The target is a RidA family protein from Gammaproteobacteria.

Target sequence: MISNLKTALIVAGTLLVSACTSAPTIERKNYYAWENDYGYSQVVSAGNTIYISGIASDKATFAEQIKEINANINKILKDYGVDSDAIVKQVIYTTDIEGMKAHTKLRKTFFNKDKYPSSSIVQVSRLYEKGHFLEIEIVAVVPNK

Starting binder, a minibinder: SFDIEAIERAALSELSAEELMDLMQQVESEMDRIERANGNVPNDPEYIRLLILLRRLRRAYKERAAEDAEEEESQ

Every structure and binding outcome here is predicted from a computer model, not measured.

## Design 1

Does changing the binder's Glu35 to Met, Arg58 to Met and Tyr61 to Lys strengthen binding? No, predicted binding is far weaker than for the starting binder, our baseline. Glu35 had formed a salt bridge with target Lys130, and Arg58 with target Asp58 and Glu129, which uncharged methionines cannot do. Tyr61 had rested against target Trp34 and Tyr38. The model finds no reliable placement for this binder.

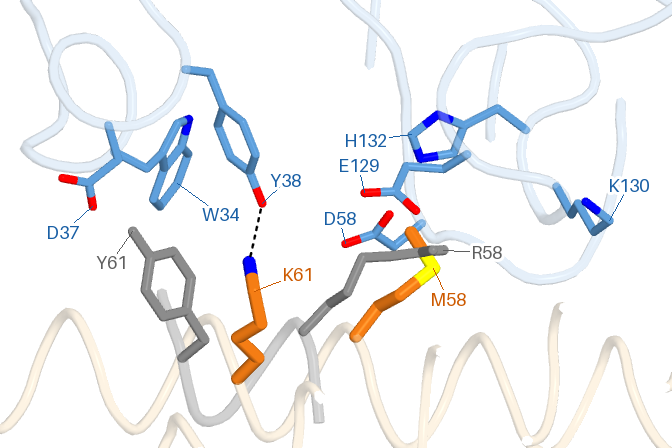
Arg58 to Met and Tyr61 to Lys near target Trp34, Tyr38, Asp58 and Glu129, with old side chains gray, new ones orange and target residues blue. Throughout, dashed lines are the polar contacts of just the one model drawn; a bond that most other predictions lack is treated as absent in the text.

## Design 2

True or false: Leu51 to Asp, Arg55 to Asn and Ala66 to Gln would boost affinity. False; predicted affinity goes down. Leu51 had leaned on target Gly131, while the other two only grazed the target. Burying a charge at 51 may be costly, but the binder's position is too uncertain to tell.

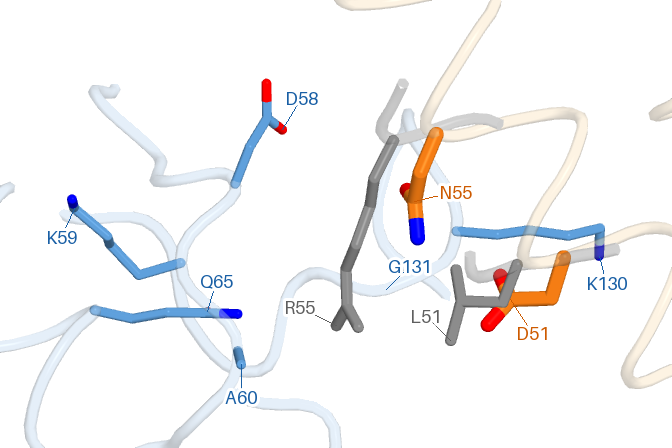
Arg55 to Asn and Leu51 to Asp near target Asp58, Ala60 and Gly131.

## Design 3

Does changing Glu35 to Arg, Arg58 to Phe and Lys62 to Phe impair binding? Yes, severely, the model predicts, and no clear arrangement emerges. Arginine at 35 would face a like charge in target Lys130, and the phenylalanines cannot replace the salt bridges that Arg58 and Lys62 made to the target's acids.

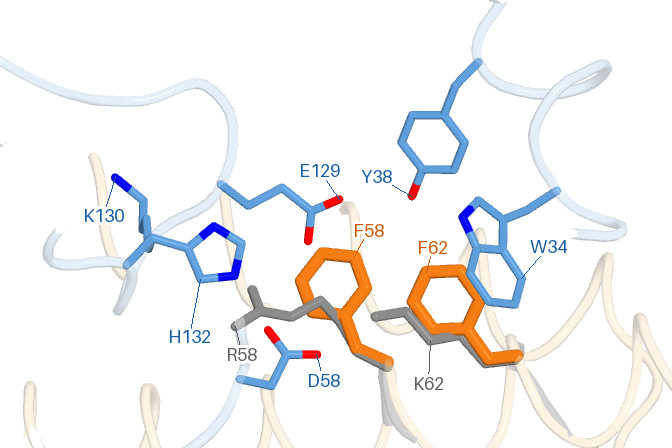
Arg58 to Phe and Lys62 to Phe, overlaid on the baseline pose near target Trp34, Asp58 and Glu129.

## Design 4

True or false: Val41 to Thr and Leu51 to Asn would cost some binding. True, binding is predicted to drop, and the docking becomes uncertain. Val41, in a loop, had no lasting target contact. Trading the hydrophobic leucine against target Gly131 for an amide may matter, but the two mutations cannot be separated.

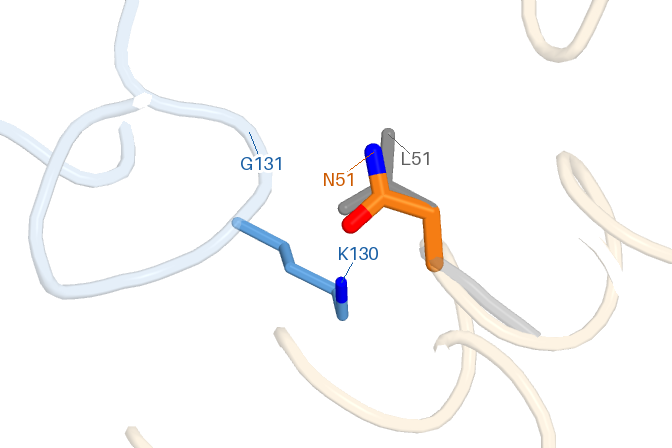
Leu51 to Asn, overlaid on the baseline pose beside target Lys130 and Gly131.

## Design 5

How would binding shift with Leu51 to Ile and Lys62 to Pro? It is predicted to weaken greatly, leaving no dependable pose. Isoleucine keeps position 51 hydrophobic. Proline, however, gives up Lys62's packing on target Trp34 and its salt bridge to target Asp58, and probably distorts the binder's third helix.

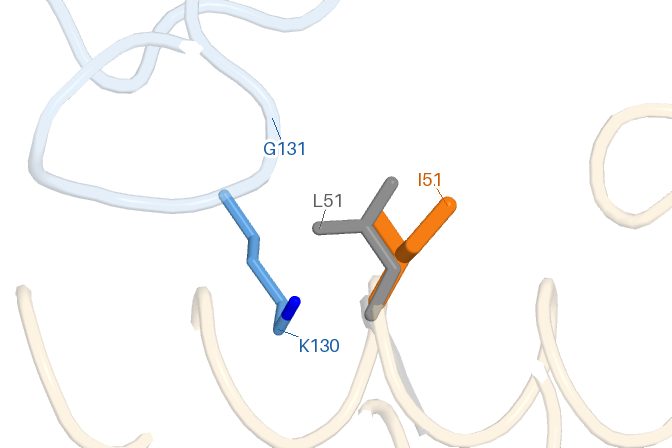
Leu51 to Ile, overlaid on the baseline pose beside target Lys130 and Gly131.

## Design 6

Does changing Tyr61 to Met and Lys62 to Trp make the association less stable? Yes, the modelled association is less stable, and its geometry is unclear. Both new side chains could pack against aromatic rings, but methionine lacks Tyr61's hydrogen-bonding hydroxyl for target Asp37, and tryptophan lacks Lys62's charge for target Asp58.

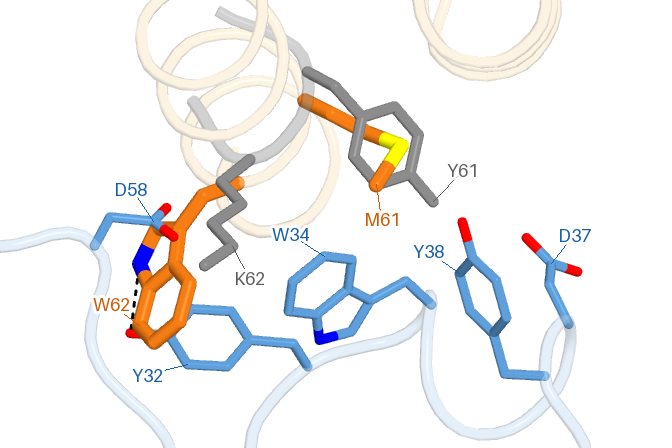
Tyr61 to Met and Lys62 to Trp near target Trp34, Asp37, Tyr38 and Asp58.

## Design 7

Does changing Met31 to Trp, Glu35 to Asp and Tyr61 to Asn strengthen binding? No, computed binding is much weaker, with no convincing complex. Met31 and Glu35 both met target Lys130, where tryptophan may be too bulky and aspartate too short. Asparagine also removes the ring that lay against target Trp34 and Tyr38.

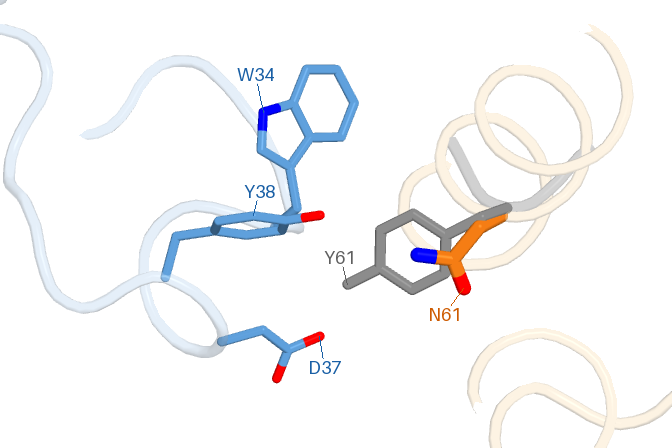
Tyr61 to Asn, overlaid on the baseline pose near target Trp34, Asp37 and Tyr38.

## Design 8

True or false: Asp32 to Leu, Leu51 to His and Arg58 to Met would boost affinity. False; predicted affinity falls steeply, and the model cannot settle on a pose. Asp32 had paired with target Arg126 and Lys130, and Arg58 with target Asp58 and Glu129. Losing both charges is a plausible cause, though histidine beside target Gly131 could contribute.

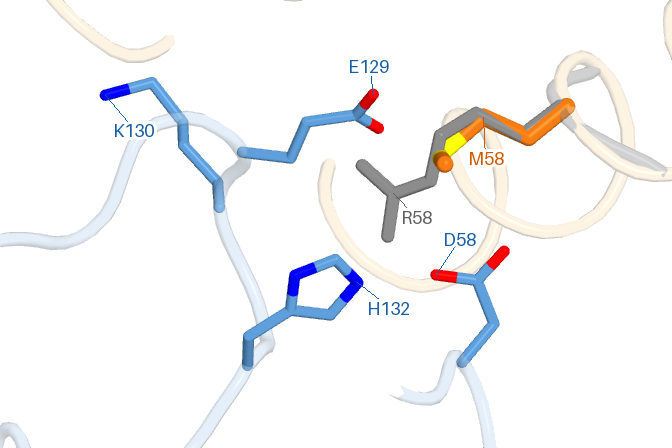
Arg58 to Met, overlaid on the baseline pose near target Asp58, Glu129 and Lys130.

## Design 9

Does changing Pro42 to Tyr, Leu51 to Asn and Glu73 to Gly impair binding? No, predicted binding improves, and this design becomes the baseline. Pro42 had no regular partner, but Tyr42 nestles among target Phe62, Asp96, Glu98, Gly99, Ala102 and His103, and its backbone hydrogen-bonds to Asp96. Asn51 hydrogen-bonds to the backbone of target Ala60 and Gly131. Position 73 stays clear of the target.

The binder also shifts: its Tyr47 now meets target Phe133, while its Met21 leaves target Tyr38. Since Asn51 was also in the weaker design 4, it may suit only this new pose, which the tyrosine plausibly anchors.

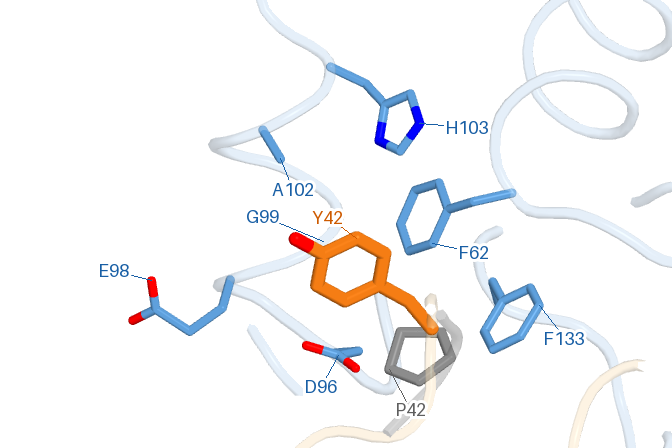
Pro42 to Tyr, with the old binder overlaid on the new pose, among target Phe62, Asp96, Ala102 and His103.

## Design 10

True or false: Ile48 to Leu, Asn51 to Ile and Arg58 to His would cost some binding. True, the model predicts a loss. Leu48 keeps the contact with target Phe133 and adds Thr61, and Ile51 packs against target Ala60, Gly131 and Phe133. That extra packing apparently cannot repay the loss of Asn51's hydrogen bonds and Arg58's salt bridge to target Glu129.

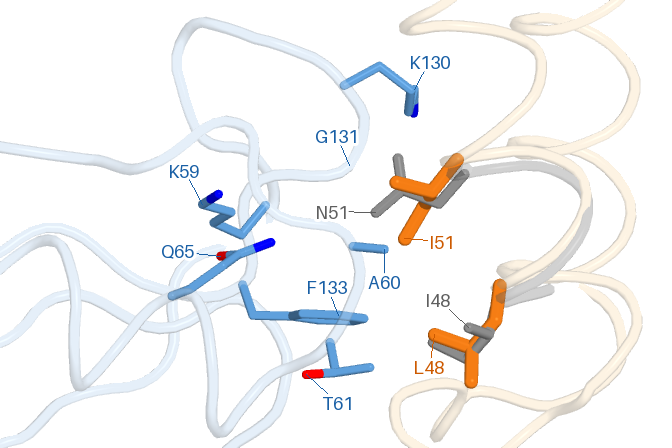
Asn51 to Ile and Ile48 to Leu near target Ala60, Thr61, Gly131 and Phe133.

## Design 11

How would binding shift with Tyr42 to His and Tyr47 to Arg? It is expected to weaken sharply, and the pose becomes unreliable. The smaller histidine probably fills the pocket by target Phe62 less well, while arginine replaces the ring that lay on target Phe133. Either or both could be responsible.

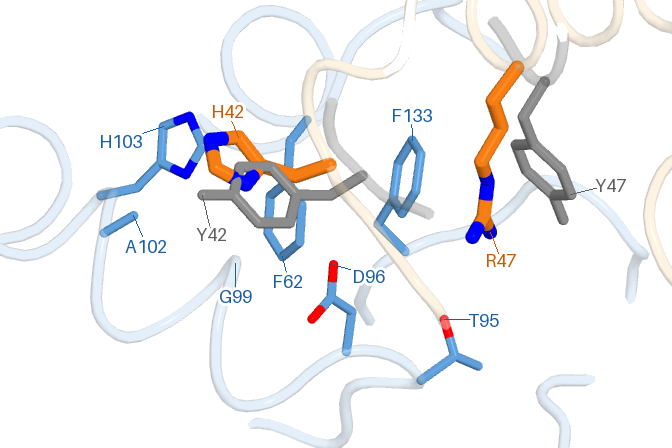
Tyr42 to His and Tyr47 to Arg near target Phe62, His103 and Phe133.

## Design 12

Does changing Arg9 to Ala and Asn40 to Ser make the association less stable? No, it is predicted to be far more stable, and both mutations enter the baseline. Asn40 merely pressed against target Asp96 and Glu98; Ser40 keeps the Glu98 contact and hydrogen-bonds to Asp96. A short hydroxyl seems to suit this acidic spot. Position 9 has no steady target contact before or after, though an indirect effect is possible.

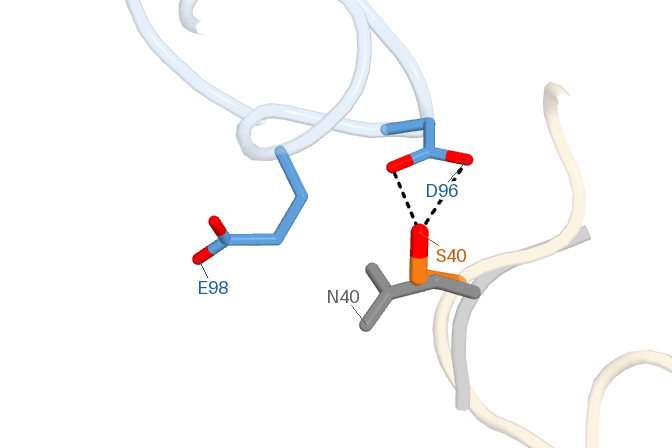
Asn40 to Ser beside target Asp96 and Glu98.

## Design 13

Does changing Ser1 to Gly, Val41 to Thr and Ile52 to Ala strengthen binding? No, predicted binding gets weaker. Position 1 is outside the interface, and Thr41 preserves the backbone hydrogen bond to target Asp96. But Ala52 hardly reaches target Ala60, on which isoleucine packed, and the binder's Ile48 loses target Phe133. The thinner packing probably explains the drop.

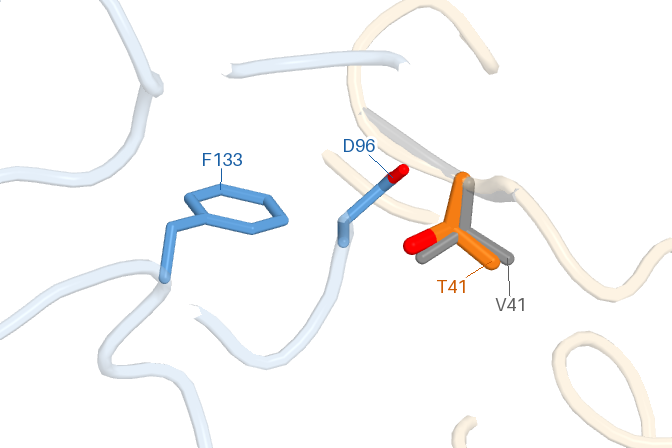
Val41 to Thr near target Asp96 and Phe133.

## Design 14

True or false: Arg55 to Gly and Ala66 to Glu would boost affinity. False; predicted affinity stays about level, and the baseline stands. Glycine forfeits Arg55's salt bridge to target Asp58 and its hydrogen bond to the backbone of target Lys130. Yet the binder's Arg58 picks up that salt bridge and its Asn51 settles against target Ala60, perhaps compensating. Position 66 lies off the interface.

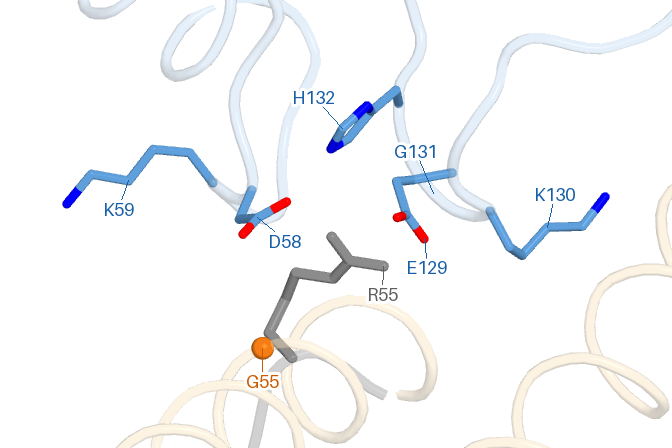
Arg55 to Gly near target Asp58 and Lys130.

## Design 15

Does changing Ala11 to Pro, Val41 to Thr and Arg55 to Gly impair binding? No; modelled binding is essentially intact, and the baseline is kept. Again the binder's Arg58 takes over target Asp58. Pro11 stays away from the target, and Thr41 keeps its backbone bond to target Asp96, although the binder's Ser40 slips off target Glu98.

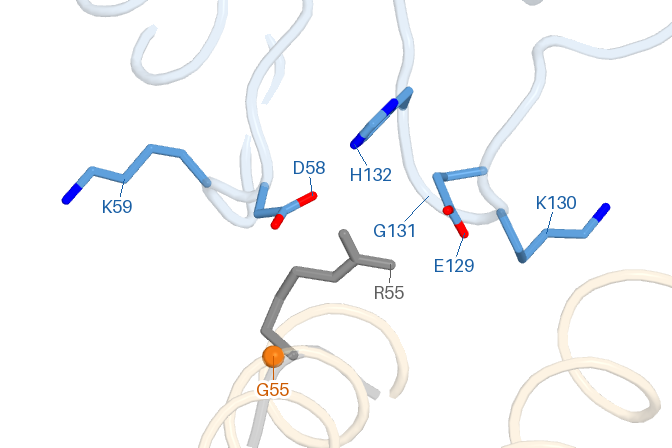
Arg55 to Gly near target Asp58, Glu129 and Lys130.

## Design 16

True or false: Val41 to Thr and Ile52 to Ala would cost some binding. True, predicted binding declines. Ala52 again only brushes target Ala60, while the binder's Ile48 loses target Phe133 and its Ser40 loses target Glu98. Since Thr41 was tolerated in design 15, the shortened side chain at 52 is the likelier cause.

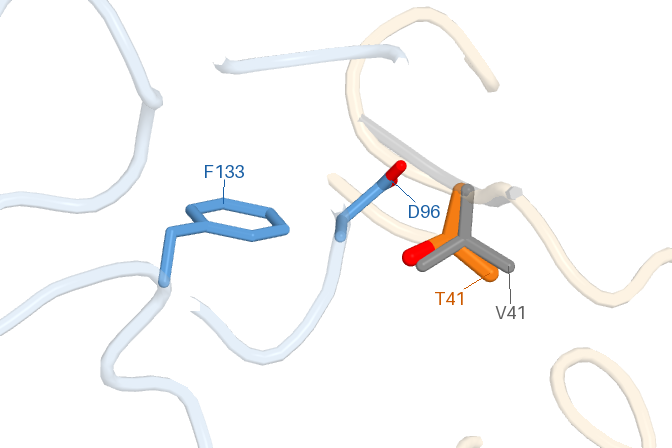
Val41 to Thr beside target Asp96 and Phe133.

## Design 17

How would binding shift with Ser40 to Asn and Arg58 to Gln? It is predicted to weaken greatly. Asn40 still touches target Glu98 but loses the hydrogen bond to target Asp96, and neutral Gln58 cannot keep the salt bridge to target Glu129. This fits design 12's suggestion that serine matters, though both losses may contribute.

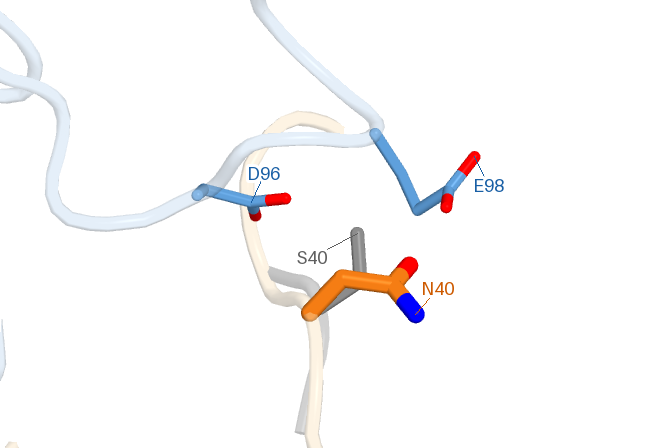
Ser40 to Asn beside target Asp96 and Glu98.

## What the target asks of a binder

The best overall is design 12, predicted to bind far better than the start through a confidently modelled interface. It carries Arg9 to Ala, Asn40 to Ser, Pro42 to Tyr, Leu51 to Asn and Glu73 to Gly.

Its sequence: SFDIEAIEAAALSELSAEELMDLMQQVESEMDRIERANGSVYNDPEYIRLNILLRRLRRAYKERAAEDAEEEGSQ

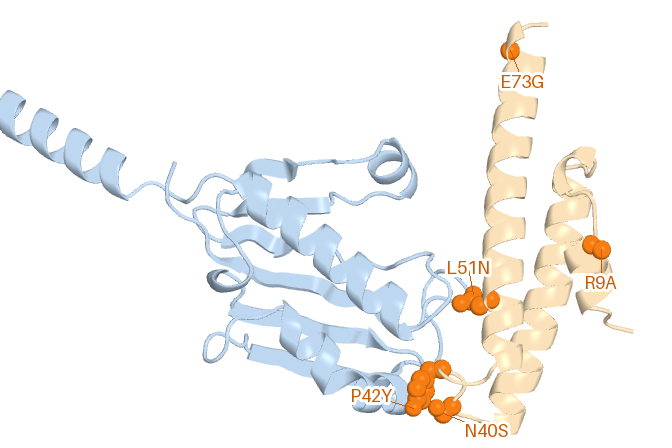
The whole final complex, with the target pale blue, the binder pale orange and side chains that differ from the start as orange spheres.

The predictions favor a binder loop that grips target Asp96, using a small hydroxyl at 40 and the backbone at 41 and 42, with a tyrosine at 42 filling the pocket by target Phe62, Ala102 and His103. On the third helix, they favor an aromatic ring at 47 and a hydrophobic side chain at 48 against target Phe133, an amide at 51 for the backbone of target Ala60 and Gly131, and isoleucine's bulk at 52.

They also favor matched charges: the binder's Asp32 and Glu35 for target Lys130, and its Arg58 for target Glu129. Arg55 appears dispensable when Arg58 can cover for it. Most of these preferences are inferred from combined mutations, but the predictions argue against neutralizing position 58, stripping the acids facing target Lys130, replacing both tyrosines at 42 and 47, or shrinking position 52.